Client: What chemical problem does this site pose?

Consultant: The target, a winged helix-turn-helix domain protein from the Terrabacteria group, offers a loop that mixes greasy side chains with acidic ones, beside a basic patch. A binder must cover the hydrophobic groups while accommodating both kinds of charge. All structures and binding effects here are computed, not measured.

Client: The target sequence is: MLTVGDLTLDPATRAVARGGEPIALRPKEHALLELFMRRPGEVLERAEILDKVWDLHFDGMSNVVDSHVKSLRSKIGKDKIETVWRVGYRLLP

My starting nanobody is: DVQLQASGGGSVQAGGSLRLSCVASQNIFPIMVSGWYRQVPGSQRERVALILGDRISYAGSVEGRFTISRDNAKNSIYLQMNNLKPEDSAVYYCRAVDDYDYWGQGTQVTVSS

Co-folded model of the target and the binder:
């Protein structure tokens, strides 16, 4: 069971909740949130996110990370994930 | 839903060539990161080649021997494999990924010395 603030994620059941309320995530949104929740407060570079979540090694060409962060923000709260300009993203505790 | 169908595998002697094909049930290859992976039993699946738009990336072990291409009219991607070596023997899988992750069923490539 991972807990960061009011977010909970159970890796065994794949259940995700905010303040106890269940949240439905698409598969890559779930994987992205789990990556963030295992390293709360850490700045994760876009290239590392792309590698860890998508198993992709493209030289800066995919918008998939940015689009998934946008979608995830809409589901877990806009204030949960901070953009770190020119580096990546971090989950705020 | 989207389905990927890989074909073109077979047995060939070292130094030979094969061309793999992957057809999609919908027109997804122009917009999704797409490509080929391979797996030998007991090992992790490894990236072989990826394509998005006009950008292409190859694994070092296949660069110069393999060529990935896309034919949008046929909803297909291809892997031309030249100068095949026994270590290229594996099950090859095509993949397309963005919000969702689609994998074709594998096609066996066997290279004998």

I number each chain sequentially. In the binder's CDR3, D98 hydrogen-bonds through its backbone to target W54. Which way does D98Y move binding?

Consultant: No real change is predicted, so the parent, our best design so far, stays. Tyrosine keeps that bond, lies against target V64 and H68, and hydrogen-bonds to S67. Binder D99 loses its bond to H68, perhaps offsetting the gain.

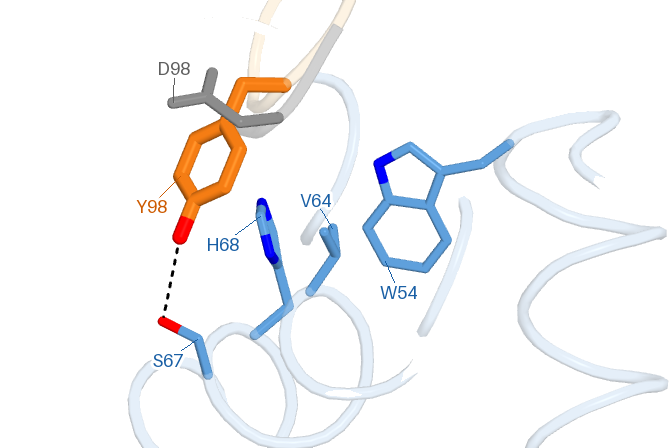
D98Y near target W54, V64, S67 and H68, with the old side chain gray, the new one orange and target residues blue. Dashes in these pictures mark polar contacts in a single prediction; the text goes by what most predictions agree on, which may be fewer bonds.

Client: R55 in CDR2 forms a salt bridge with target D59 and bonds to its backbone. Does R55W make the binder less effective?

Consultant: Yes, predicted binding is weaker, and the variant cannot be placed reliably. Tryptophan probably cannot replace arginine's charge and flexible hydrogen bonding.

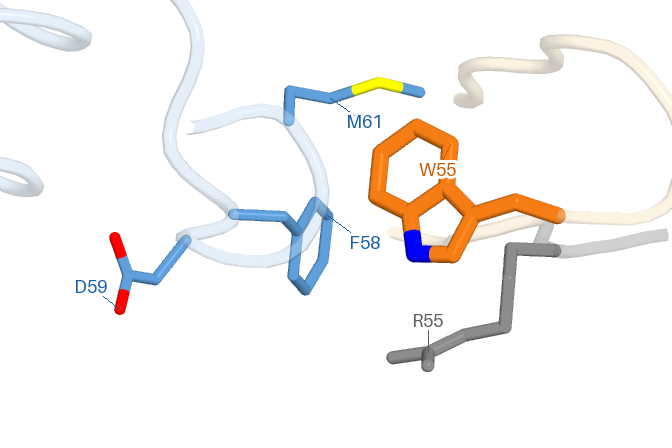
R55W beside target F58, D59 and M61.

Client: S57 in CDR2 rests against target F58. Imagine a variant differing only by S57T: how does its affinity compare?

Consultant: Predicted affinity is comparable, and the parent stays. Threonine only grazes F58, so its extra methyl seems to add little.

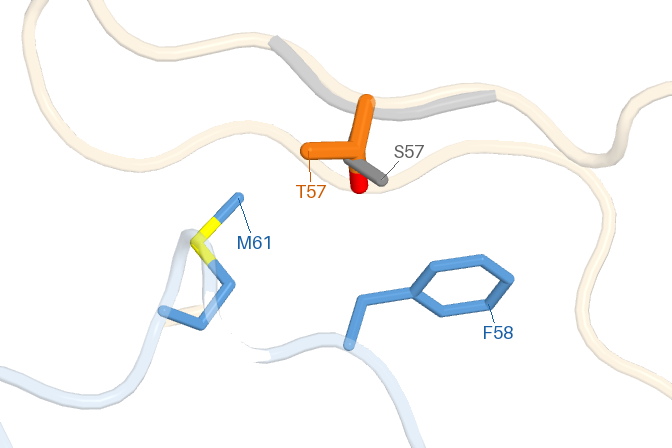
S57T near target F58 and M61, with the old binder overlaid on the new pose.

Client: Evaluate V33I, S57T and D98W together. V33 in CDR1 touches target L56, while S57 meets target F58 and D98 bonds to target W54.

Consultant: A better binder by prediction, and the new parent. I33 reaches target V64 as well as L56, T57 sits against F58, and W98 covers V64 and H68 while keeping its backbone bond. Binder D99 trades its bond to target H68 for a backbone bond with K28. Greater hydrophobic coverage plausibly helps, but no single substitution can take the credit.

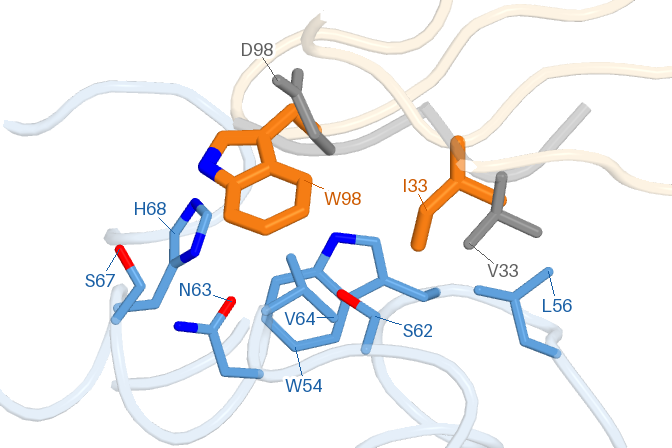
D98W and V33I among target W54, L56, V64 and H68.

Client: L52 in CDR2 leans on target M61 and S62. In which direction does L52D shift binding?

Consultant: Upward: predicted binding improves, and this becomes the parent. Aspartate touches target F58 and hydrogen-bonds to S62, while binder Y37 regains a bond to the backbone of target D55. A short polar group may suit this edge of the loop better than leucine.

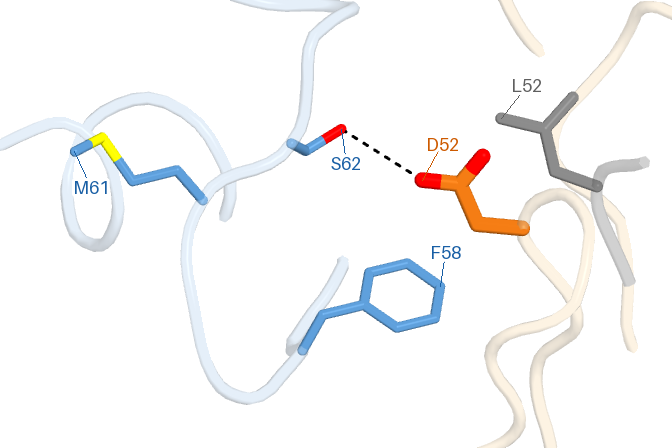
L52D beside target F58, M61 and S62.

Client: W98 now covers target N63, V64 and H68. Is the binder less effective with W98G?

Consultant: Yes, far less in the prediction. The backbone bond to target W54 survives, but the ring's packing disappears, and binder D99 loses its backbone bond to target K28. Glycine probably both uncovers the surface and loosens CDR3.

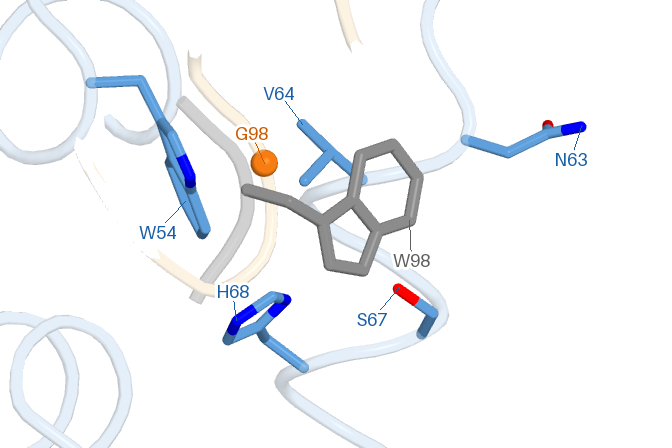
W98G near target W54, N63, V64 and H68.

Client: Suppose we combine D52Y, V97T and Y100D. D52 meets target F58 and S62; in CDR3, V97 touches target W54 and Y100 target P27. How does affinity compare?

Consultant: Expected affinity is far lower than the parent's. Y52 lies across target F58, M61 and S62 without the hydrogen bond, T97 still touches W54, and D100 swaps P27 packing for a salt bridge with R26. That ion pair apparently cannot compensate, though the three effects are inseparable.

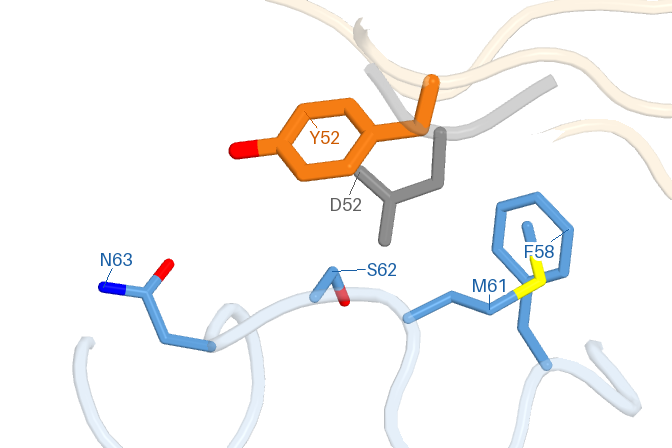
D52Y beside target F58, M61 and S62.

Client: Are R55S, T57S and W98D together better, worse or equivalent? R55 touches target M61 and bonds to its backbone, T57 meets target F58, and W98 covers target N63, V64 and H68.

Consultant: Much worse, as modelled. Both serines touch target F58, but the M61 bond goes, and D98 keeps only its backbone bond to W54. Losing the ring is a likely contributor, given W98G.

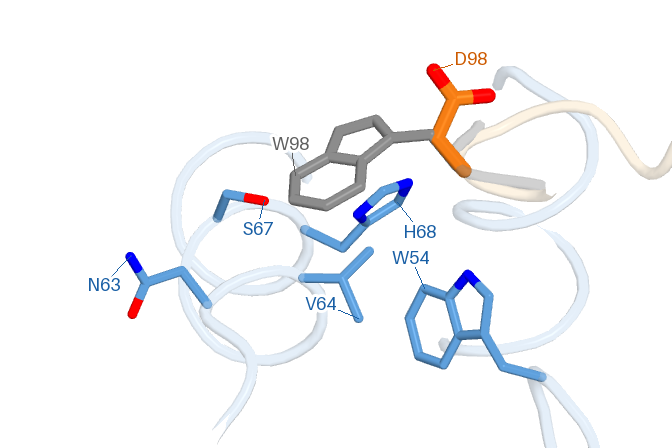
W98D near target W54, N63, V64 and H68.

Client: Which way does binding go with L50T, D52L and R95K? L50 in CDR2 contacts target L56 and F58, D52 bonds to target S62, and R95 in CDR3 bonds to the backbone of target W54.

Consultant: Predicted binding deteriorates sharply, with no dependable pose to inspect. The variant reverses the favorable L52D, shrinks a hydrophobic contact and replaces arginine's branched donor group; any of these could matter.

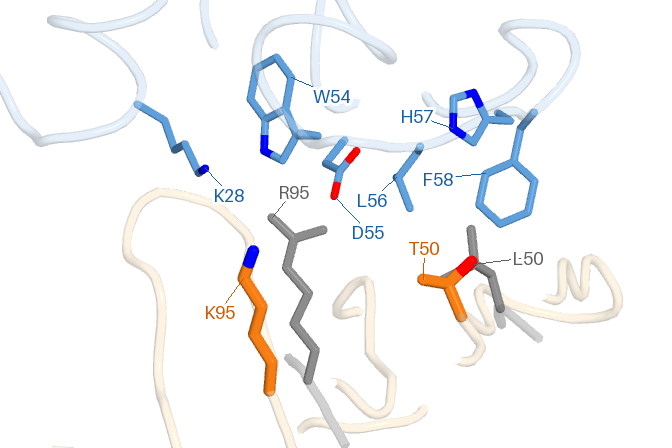
R95K and L50T near target W54, D55, L56 and F58.

Client: Do L50A, Y100F and D101V make it less effective? L50 meets target L56 and F58, Y100 target P27, and D101 in CDR3 pairs with target K28.

Consultant: Yes, predicted binding is much weaker, and the binding geometry is uncertain. Alanine offers less hydrophobic surface and valine cannot form a salt bridge, but I cannot apportion the loss.

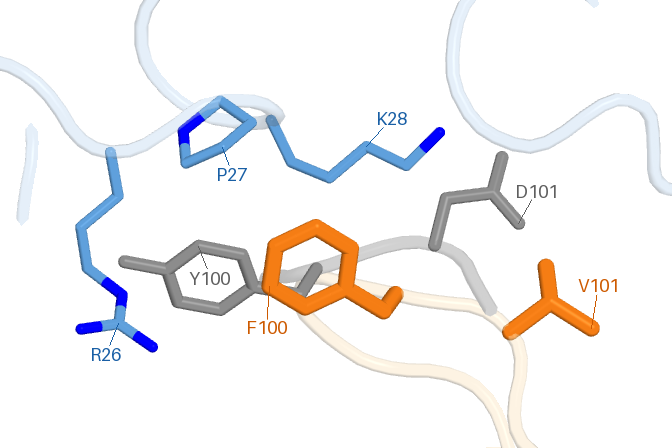
Y100F and D101V near target R26, P27 and K28.

Client: I33 sits among target L56, F58 and V64. Picture the parent with only I33F changed: what happens to affinity?

Consultant: Computed affinity is far lower. Phenylalanine touches the same three residues, but binder D52 loses its bond to target S62 and D101 its packing against target K28. The ring may be too bulky, nudging the interface out of place.

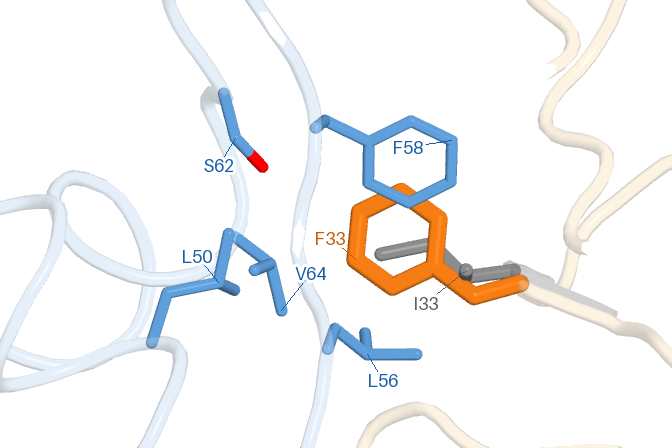
I33F among target L56, F58, S62 and V64.

Client: I51 in CDR2 only brushes target F58. How do you rate I51T?

Consultant: Equivalent in the prediction, so the parent stays. Threonine is just as peripheral. Binder D52 loses its bond to target S62 here too, suggesting that this bond alone explains neither the L52D gain nor the I33F loss.

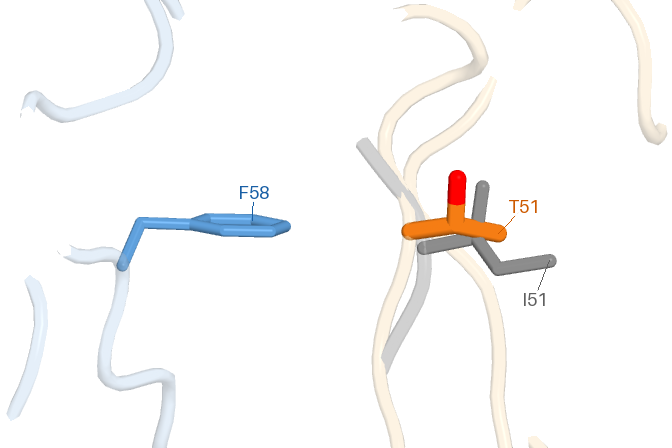
I51T near target F58.

Client: R95 bonds to the backbone of target W54 but sits near target K28, another positive charge. Which direction does R95M take binding?

Consultant: Steeply downward, by prediction. Methionine finds no stable contact, and binder Y37 loses its bond to the backbone of target D55. Arginine's hydrogen bonding probably outweighs any repulsion.

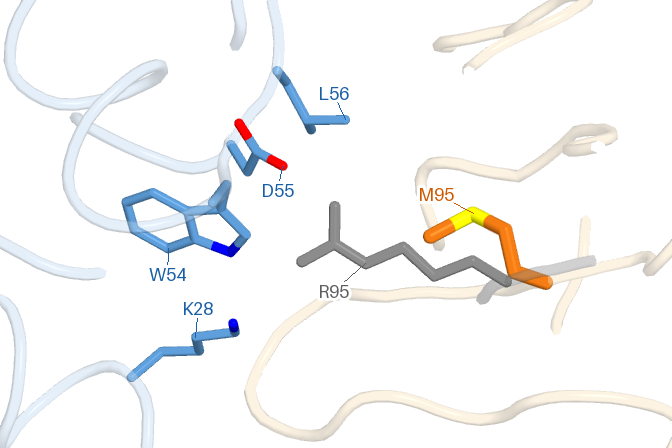
R95M near target K28, W54 and D55.

Client: Y100 rests on target P27. Does Y100F alone make the binder less effective?

Consultant: No, it is predicted to be equally effective, and we keep tyrosine. Phenylalanine meets P27 too, so the hydroxyl looks dispensable. That points toward L50A, D101V or both in the earlier combination.

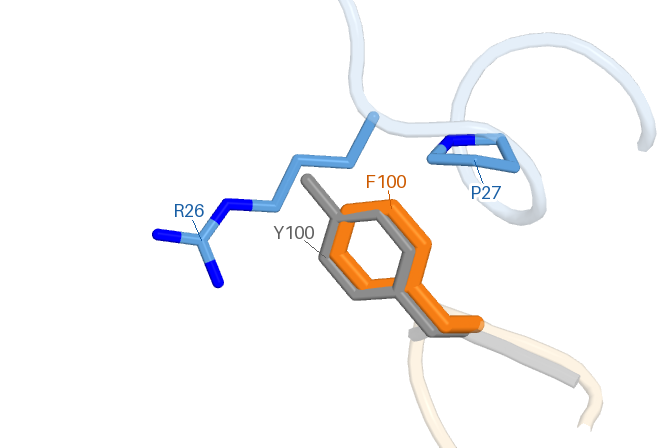
Y100F beside target R26 and P27.

Client: V97 touches target W54. If V97F is the only difference, how does affinity compare?

Consultant: Modelled affinity is lower. The ring reaches target L56 as well as W54, but binder I33 loses contact with target L56 and F58, and Y37 loses its backbone partner, target D55. The larger side chain seems to displace its neighbors.

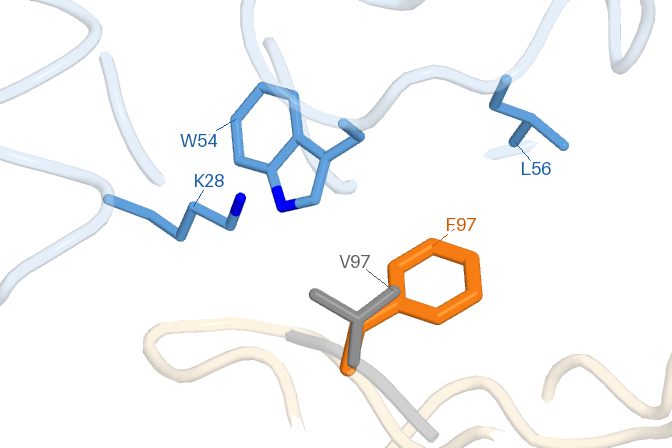
V97F near target K28, W54 and L56.

Client: D99 forms a salt bridge with target R26 and a backbone bond with target K28. Is D99S better, worse or equivalent?

Consultant: Better, according to the prediction, and it becomes the parent. Serine gives up the salt bridge, yet still touches R26, keeps the K28 bond and hydrogen-bonds to target H68. A small neutral side chain may satisfy both bonds at once, with less cost in shedding water.

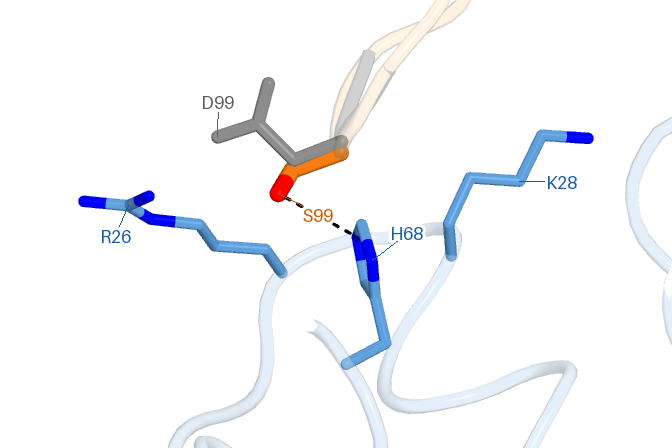
D99S among target R26, K28 and H68.

Client: Y100 now lies against target R26 and P27. Which way does Y100A send binding?

Consultant: Predicted binding falls a long way. Alanine scarcely reaches R26 and leaves P27 uncovered. Since phenylalanine is tolerated, the aromatic ring is probably what counts.

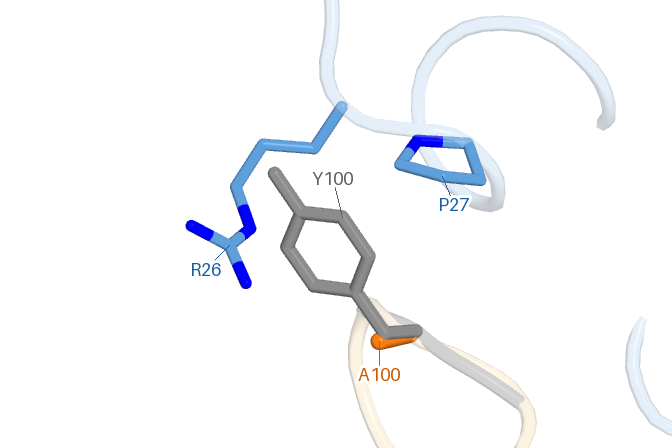
Y100A beside target R26 and P27.

Client: R55 bonds to the backbones of target D59 and M61. Does R55D leave the binder less effective?

Consultant: Yes, markedly so in the prediction, and no trustworthy pose emerges. Aspartate cannot donate those hydrogen bonds and may repel target D59.

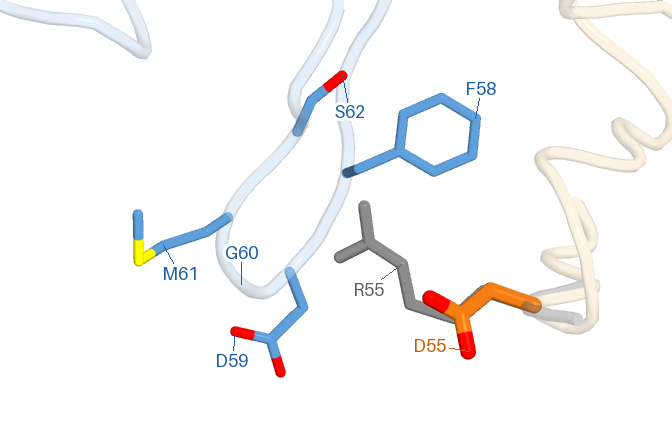
R55D near target D59, G60 and M61, with the variant overlaid on the earlier design's pose.

Client: Which design is best overall?

Consultant: The one carrying V33I, L52D, S57T, D98W and D99S. It is predicted to bind far better than the start, with a confidently modelled interface. Its sequence is: DVQLQASGGGSVQAGGSLRLSCVASQNIFPIMISGWYRQVPGSQRERVALIDGDRITYAGSVEGRFTISRDNAKNSIYLQMNNLKPEDSAVYYCRAVWSYDYWGQGTQVTVSS

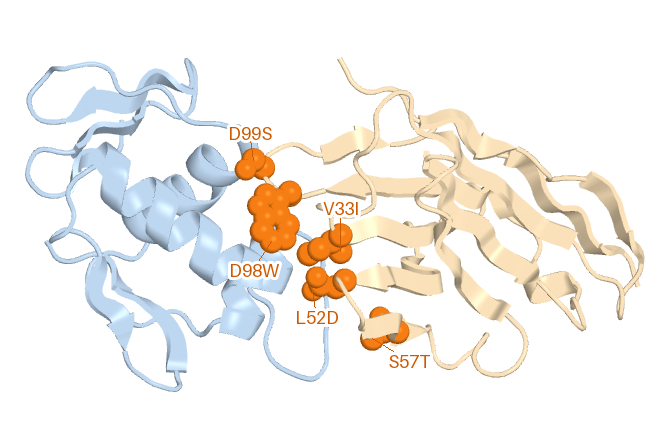
The whole final complex, target pale blue and binder pale orange, with side chains that differ from the start as orange spheres.

Client: So what does this target want from a binder?

Consultant: The predictions favor moderately sized aliphatic side chains around target W54, L56, F58 and V64, supplied by binder I33, L50 and V97. They favor large rings at two binder positions: tryptophan at 98, over target V64 and H68, and tyrosine or phenylalanine at 100, over target P27.

They also favor hydrogen-bond donors facing the target's backbone: binder R55 to D59 and M61, R95 to W54, and framework Y37 to D55. Small polar residues suit binder positions 52 and 99, with aspartate near target S62 and serine near target H68. Binder D101 pairs with target K28, although its contribution is never isolated, and positions 51 and 57 tolerate threonine.

Avoid phenylalanine at binder positions 33 and 97, stripping the rings from 98 or 100, and giving up either arginine. An extra contact or salt bridge does not by itself mean stronger predicted binding.